The starting design was a nanobody that sat against a uracil-DNA glycosylase-like domain-containing protein, mostly on its loops.

Target: MQTRLPSDWTPWRQRSPLEGRRPTKAEVAHAVDSGQGREDVLPYPSDRLSAELLRLLIVGINPSPWTAAVNAPFARPGNRFWTSLALAGVIDRKVDASRGLAGIDERMLAERGLGITNMVSRTSARADELTTEELWTGGAQLVERVRTLQPRAVGVLGVTAFRVAFRQPRAKLGLQTDARPPGWPEEVQLWVLPNPSGLNAHETAGSLAQKWEEVWHASA

Starting nanobody: QVQLVESGGGLVQAGGSLRLSCAASRRTSDLKAMAWFRQAPGKEREFVAKIWWKSGRTTYGDSVKGRFTISRDNAEYLVYLQMDSLKPEDTAVYYCAAADKPVYNFDAEEYDYWGQGTQVTVSS

This is the structural model for those sequences.
Amino acid sequence: MQTRLPSDWTPWRQRSPLEGRRPTKAEVAHAVDSGQGREDVLPYPSDRLSAELLRLLIVGINPSPWTAAVNAPFARPGNRFWTSLALAGVIDRKVDASRGLAGIDERMLAERGLGITNMVSRTSARADELTTEELWTGGAQLVERVRTLQPRAVGVLGVTAFRVAFRQPRAKLGLQTDARPPGWPEEVQLWVLPNPSGLNAHETAGSLAQKWEEVWHASA
Amino acid sequence: QVQLVESGGGLVQAGGSLRLSCAASRRTSDLKAMAWFRQAPGKEREFVAKIWWKSGRTTYGDSVKGRFTISRDNAEYLVYLQMDSLKPEDTAVYYCAAADKPVYNFDAEEYDYWGQGTQVTVSS
């Protein structure tokens, strides 16, 4: 099966404006004012491999200020995302995104069939600062992106935001088999995973890695 | 009710090829996925390959990836398994299976309809 991206498709991606350094406190604070994040790791229509399917699309809720400052997903130091993916063997090595995402790491992600995006593009310090309407809109936009990208599986990071975004107050962690968002492609797996933030007291890098391992195996 | 009939099994030398077919009976308009499983004597039933009916997207078991190809003919309700580079350890009864609900894992229990099986024997 071959899937081609529409010619007008474009990911929200820009390189870090900080050219390889970490942001200052002032730069992180200013990034909140800049609005939309540009940290997607997704294929472009011009890629020769754009007909290859994404194996796993990872969906955060919205970019943190650190992520917005360096245009890299899960960039804040202390976030367990990259460490847990490496522990699970989903990626070949731990990625340091705190200074922006290096081209070699973007290539590794693409070669492994990984995509990364957010449900809501607006930067905030905490996901609970998002309005219900933003989450509803972000959920609908995610469905459209999934229809376009046709990954084998999608992992949404954060059950609380998932419940609001898709009006599923009883949704639980894990594979979603029964109550799926309207318009969700039937052949695309939908997983809900814990928020990888270092502030999530219920998880460790190891416990997250076990969950990544399960999703990764199911997405083969 | 869906009835599945496999054909194309037989004896083949190692390194050879064989093509299995599975014909599905009427009332397959609700079909979501079809799969091949195999069972060698004294072993558990093993996932071989799956095809999503609508899209044609495929998934393969690790032991056959790169050597086997599953395909389908929507109009004729046929599913095929092209088996290349056969090895003695591929010797098994091969079963066609179908589901009228989505299947996201490799578990045989997720499939509601099964064929009678066709023997494939690979001699060294």

Numbering is sequential along each chain, with no antibody scheme. Binder Lys32 in CDR1 and Pro102 in CDR3 met target Glu186. CDR2 (Trp52, Ser55, Arg57, Thr58 and Thr59) faced target Glu187 and the Gln150 to Arg152 loop. In CDR3, Tyr104 lay between target Leu175, Arg180 and Gln189, while Phe106 reached a target helix at His217. All structures and binding outcomes here are predictions, computed from a modeled interface rather than measured.

## Trial 1: Thr58Gln/Phe106Gln

Binder Thr58 hydrogen-bonded through its backbone to target Arg152, and Phe106 rested on target His217. With glutamine at both positions, predicted affinity decreased sharply from the start. No reliable pose emerged; losing the ring against histidine may have contributed.

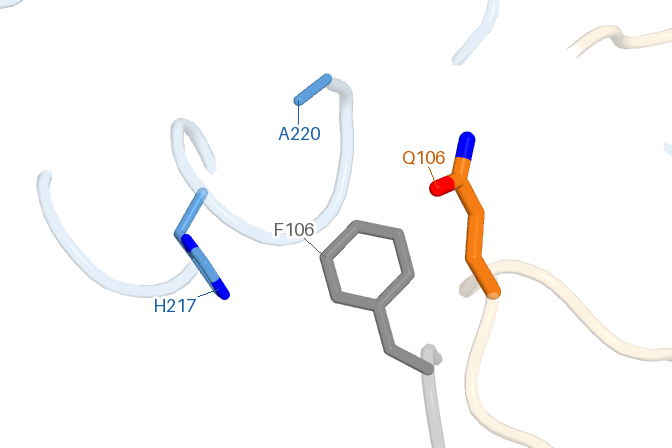
Phe106Gln is shown with the old side chain gray, the new one orange, and target His217 and Ala220 blue. Throughout, dashed lines are the polar contacts of just the one model drawn; a bond that most other predictions lack is treated as absent in the text.

## Trial 2: Ser55Asn/Arg57Leu

Ser55 hydrogen-bonded to target Glu187, while Arg57 bonded to the backbone of target Gln150 and Pro151 and touched Met1 and Leu53. The variant was predicted to bind far worse. Its placement was uncertain, but leucine's side chain cannot donate arginine's hydrogen bonds.

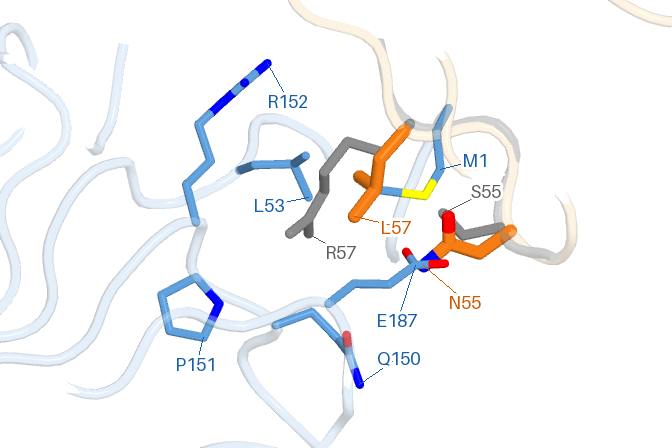
Ser55Asn/Arg57Leu is overlaid on the earlier pose near target Gln150, Pro151 and Glu187.

## Trial 3: Lys32Arg/Arg57Pro

Lys32 formed a salt bridge with target Glu186, and Arg57 held the target's Gln150 loop. These substitutions were expected to hurt greatly, and gave no dependable pose. Since position 32 stayed positive, proline seemed the likelier cause.

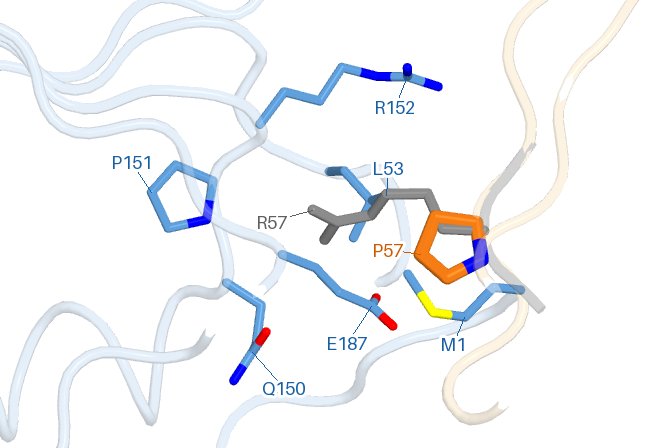
Arg57Pro is overlaid on the earlier pose near target Gln150, Pro151 and Arg152.

## Trial 4: Thr58Pro/Phe106Ile

Thr58 offered its backbone to target Arg152, and Phe106 its ring to target His217. The pair was inferior by the score. No contacts could be assigned confidently; proline may have distorted CDR2, or isoleucine may have fitted histidine poorly.

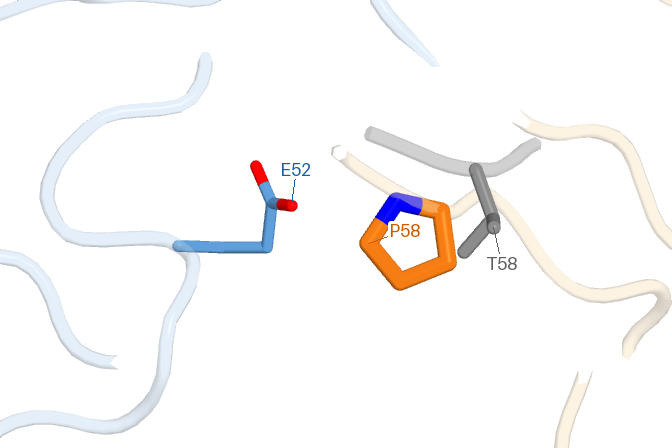
Thr58Pro is shown with target Glu52.

## Trial 5: Arg57Asn/Tyr104Leu

Arg57 bonded to the target backbone. Tyr104 lay against target Leu175, Thr177 and Gln189, hydrogen-bonding to Arg180 and the Glu186 backbone. Replacing both was predicted to be strongly deleterious. The pose was unresolved, plausibly because shorter side chains weakened two anchors together.

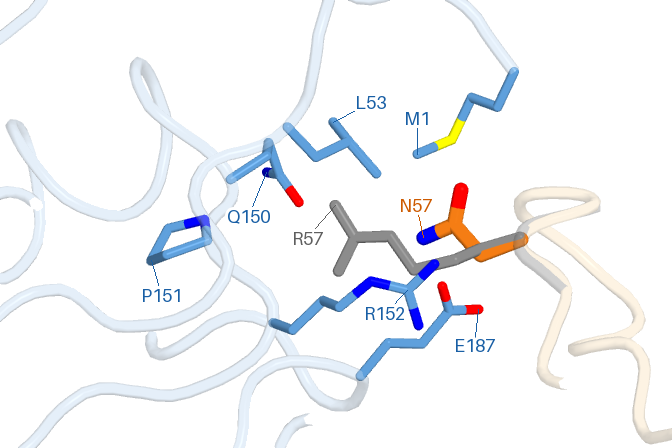
Arg57Asn is overlaid on the earlier pose near target Gln150 and Pro151.

## Trial 6: Thr58Ser/Asp107Lys

Thr58 had its backbone bond to target Arg152, whereas Asp107 in CDR3 had no lasting contact. Predicted affinity increased, and this variant replaced the start as the running best. Ser58 kept the bond, Lys107 found no steady partner, and Arg57 lost contact with target Met1. These contacts did not explain the gain, though added positive charge might suit a site bearing several glutamates.

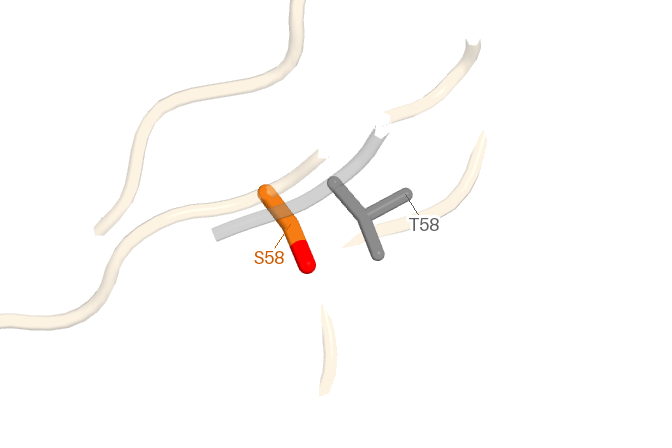
Thr58Ser is shown with no target residue close enough to draw.

## Trial 7: Arg57Lys/Ser58Tyr

In the running best, Arg57 kept its bonds to the target backbone, formed a salt bridge with target Glu52 and lay against target Arg152 despite their like charges. Ser58's backbone bonded to that same arginine. The variant was predicted to bind much worse and could not be placed reliably. Lysine may have lacked the necessary hydrogen-bond geometry, or tyrosine may have been too bulky.

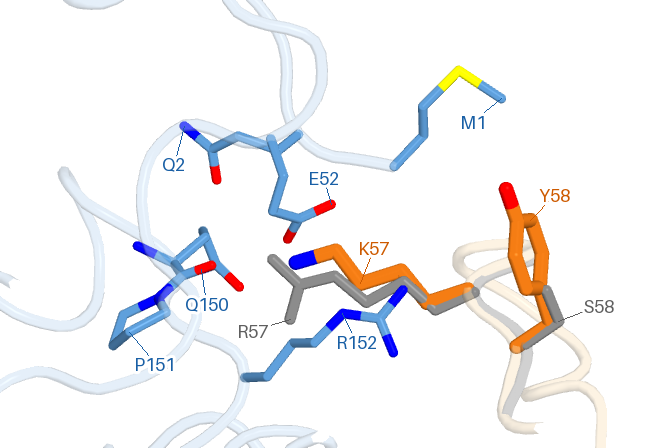
Arg57Lys/Ser58Tyr is overlaid on the earlier pose near target Glu52, Gln150 and Arg152.

## Trial 8: Arg57Glu/Phe106Tyr

Arg57 paired with target Glu52, and Phe106 touched target His217. Predicted affinity decreased steeply, leaving no trustworthy pose. Glutamate probably forfeited arginine's hydrogen bonds and repelled target Glu52; the tyrosine's effect could not be separated.

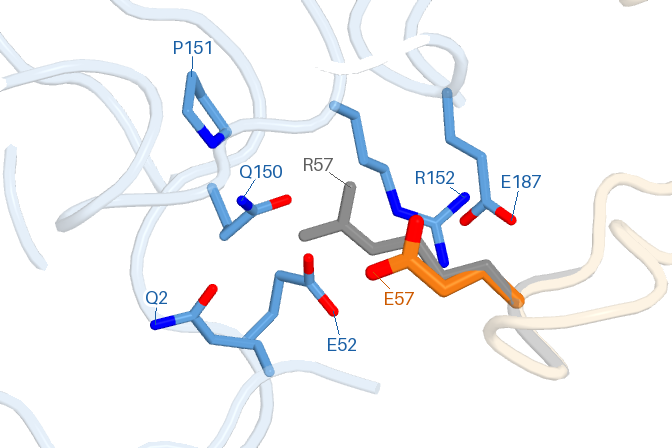
Arg57Glu is overlaid on the earlier pose near target Glu52 and Arg152.

## Trial 9: Arg57Tyr/Pro102Leu

Arg57 linked target Glu52 with the Gln150 loop, while Pro102 leaned on target Glu186. This design was far inferior by the score. Its contacts were undetermined, but losing either arginine's bonds or proline's restraint on CDR3 could account for the drop.

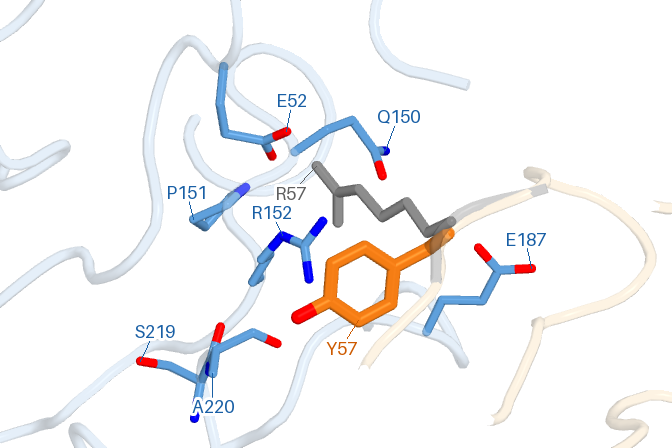
Arg57Tyr is overlaid on the earlier pose near target Glu52, Pro151 and Arg152.

## Trial 10: Lys32Gly/Pro102Ala

Lys32 and Pro102 both pressed against target Glu186, the lysine also pairing with its charge. Trimming them was expected to hurt severely. No convincing pose remained, perhaps because glycine removed the salt bridge and both substitutions loosened their loops.

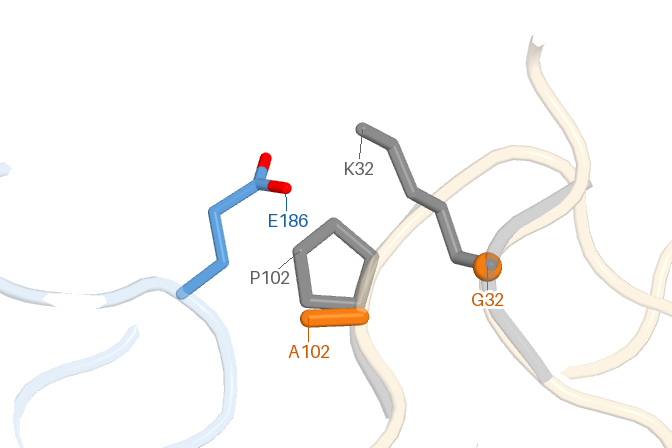
Lys32Gly/Pro102Ala is overlaid on the earlier pose beside target Glu186.

## Trial 11: Ser58Trp/Thr59Tyr

Ser58's backbone bonded to target Arg152, and Thr59 to the backbone of target Ala220. The two aromatics were predicted to be highly deleterious. The binding geometry was uncertain, but large rings may have prevented CDR2 from approaching closely.

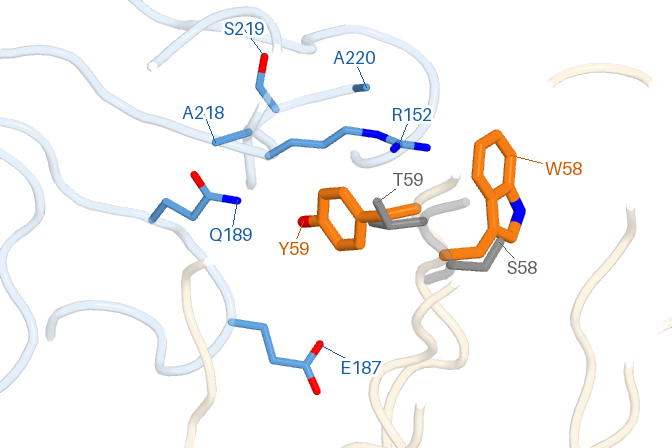
Ser58Trp/Thr59Tyr is shown with target Arg152, Glu187 and Ala220.

## Trial 12: Trp52Val/Thr59Ile

Trp52 rested on target Glu187, and Thr59 hydrogen-bonded to target Ala220. Much worse binding was predicted, without a settled pose. Valine lacks a broad aromatic face and isoleucine a hydroxyl, and either loss could have mattered.

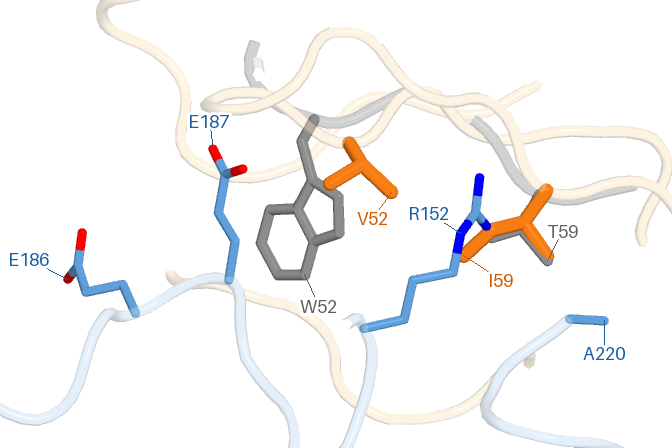
Trp52Val/Thr59Ile is overlaid on the earlier pose near target Glu187 and Ala220.

## Trial 13: Tyr104Phe/Phe106Trp

Tyr104 hydrogen-bonded to target Arg180 and the Glu186 backbone, while Phe106 met target His217. Although both positions stayed aromatic, predicted affinity decreased greatly. The pose was unreliable; the missing tyrosine hydroxyl was a plausible cause, as was tryptophan's bulk against the helix.

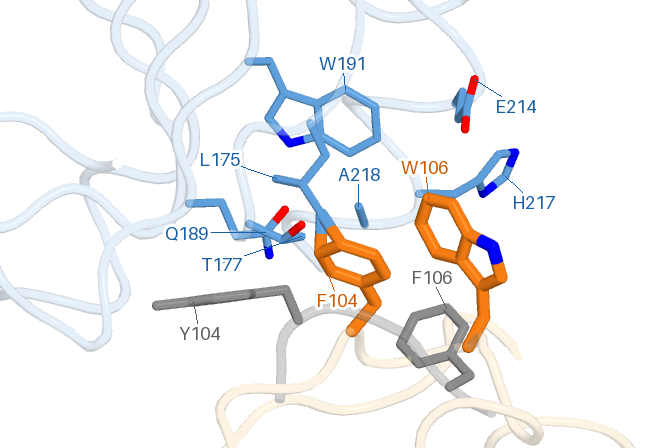
Tyr104Phe/Phe106Trp is shown with target Leu175, Gln189 and His217.

## Trial 14: Arg57Gln/Phe106Tyr

Arg57 engaged target Glu52 and the Gln150 loop, and Phe106 contacted target His217. The result was far inferior by the score, with no credible placement. Glutamine can donate hydrogen bonds but cannot form a salt bridge. As in trial 8, however, Tyr106 might also have been responsible.

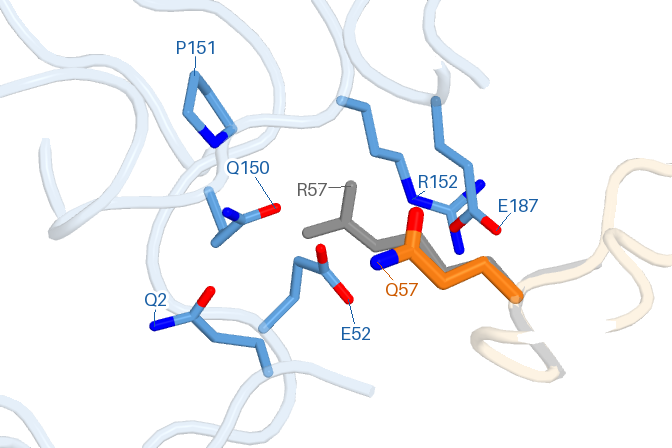
Arg57Gln is overlaid on the earlier pose near target Glu52, Gln150 and Pro151.

## Trial 15: Thr59Ser/Asn105Thr

Thr59 bonded to the backbone of target Ala220, while Asn105 in CDR3 had no consistent partner. The pair was predicted to be beneficial and joined the running best. Ser59 kept that bond and added one to target Arg152, and Thr105 grazed target Leu175. Shedding a methyl group may have freed the hydroxyl at 59 to reach both partners, though neither substitution was tested alone.

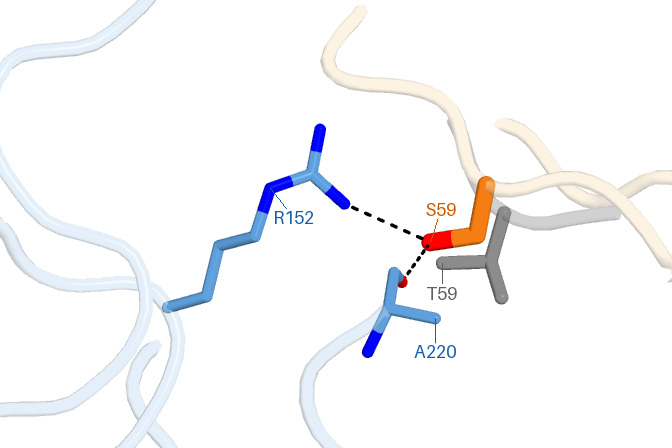
Thr59Ser is shown with target Arg152 and Ala220.

## Trial 16: Trp52Phe/Val103Pro

Trp52 lay on target Glu187, and Val103 in CDR3 made no stable contact. This variant was predicted to bind better and became the running best. Phe52 still rested on target Glu187, Pro103 had no regular partner, and binder Ser55 lost its backbone bond to that glutamate. The contacts left the improvement unexplained; proline may have stiffened the loop beside Tyr104.

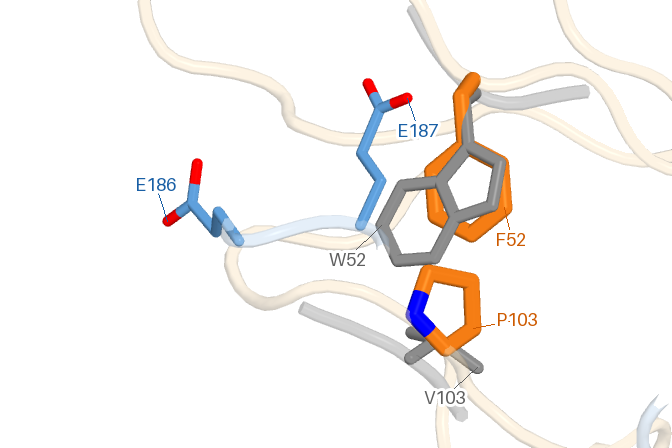
Trp52Phe/Val103Pro is shown with target Glu186 and Glu187.

## The overall best design

The best design carried Trp52Phe/Thr58Ser/Thr59Ser/Val103Pro/Asn105Thr/Asp107Lys. It was predicted to bind far better than the start, with moderate confidence in its interface.

Final nanobody: QVQLVESGGGLVQAGGSLRLSCAASRRTSDLKAMAWFRQAPGKEREFVAKIFWKSGRSSYGDSVKGRFTISRDNAEYLVYLQMDSLKPEDTAVYYCAAADKPPYTFKAEEYDYWGQGTQVTVSS

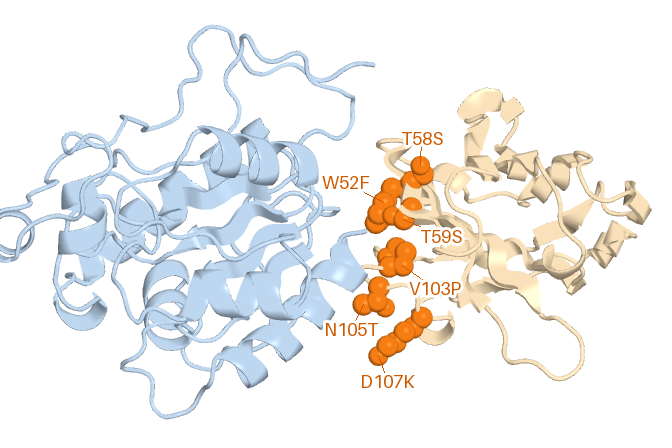
The final complex shows the target in pale blue and the binder in pale orange, with side chains that differ from the start as orange spheres.

## What this target wants

The predictions favored keeping the binder's polar anchors: Arg57 for target Glu52 and the Gln150 and Pro151 backbone, Lys32 for target Glu186, Ser55 for target Glu187, and Tyr104 for target Arg180 and its surroundings. For packing, they favored an aromatic at 52 on target Glu187, Pro102 on target Glu186, and Phe106 on target His217, Ala218 and Ala220. Small serines at 58 and 59 suited the approach to target Arg152.

Each predicted gain paired a conservative trim in CDR2 with a substitution at a CDR3 position lacking steady contact, so individual credit remained uncertain. With the same caveat, the predictions argued against bulky residues at 58 and 59, removing the charge at 32, and replacing Arg57, Pro102, Tyr104 or Phe106, even with similar side chains.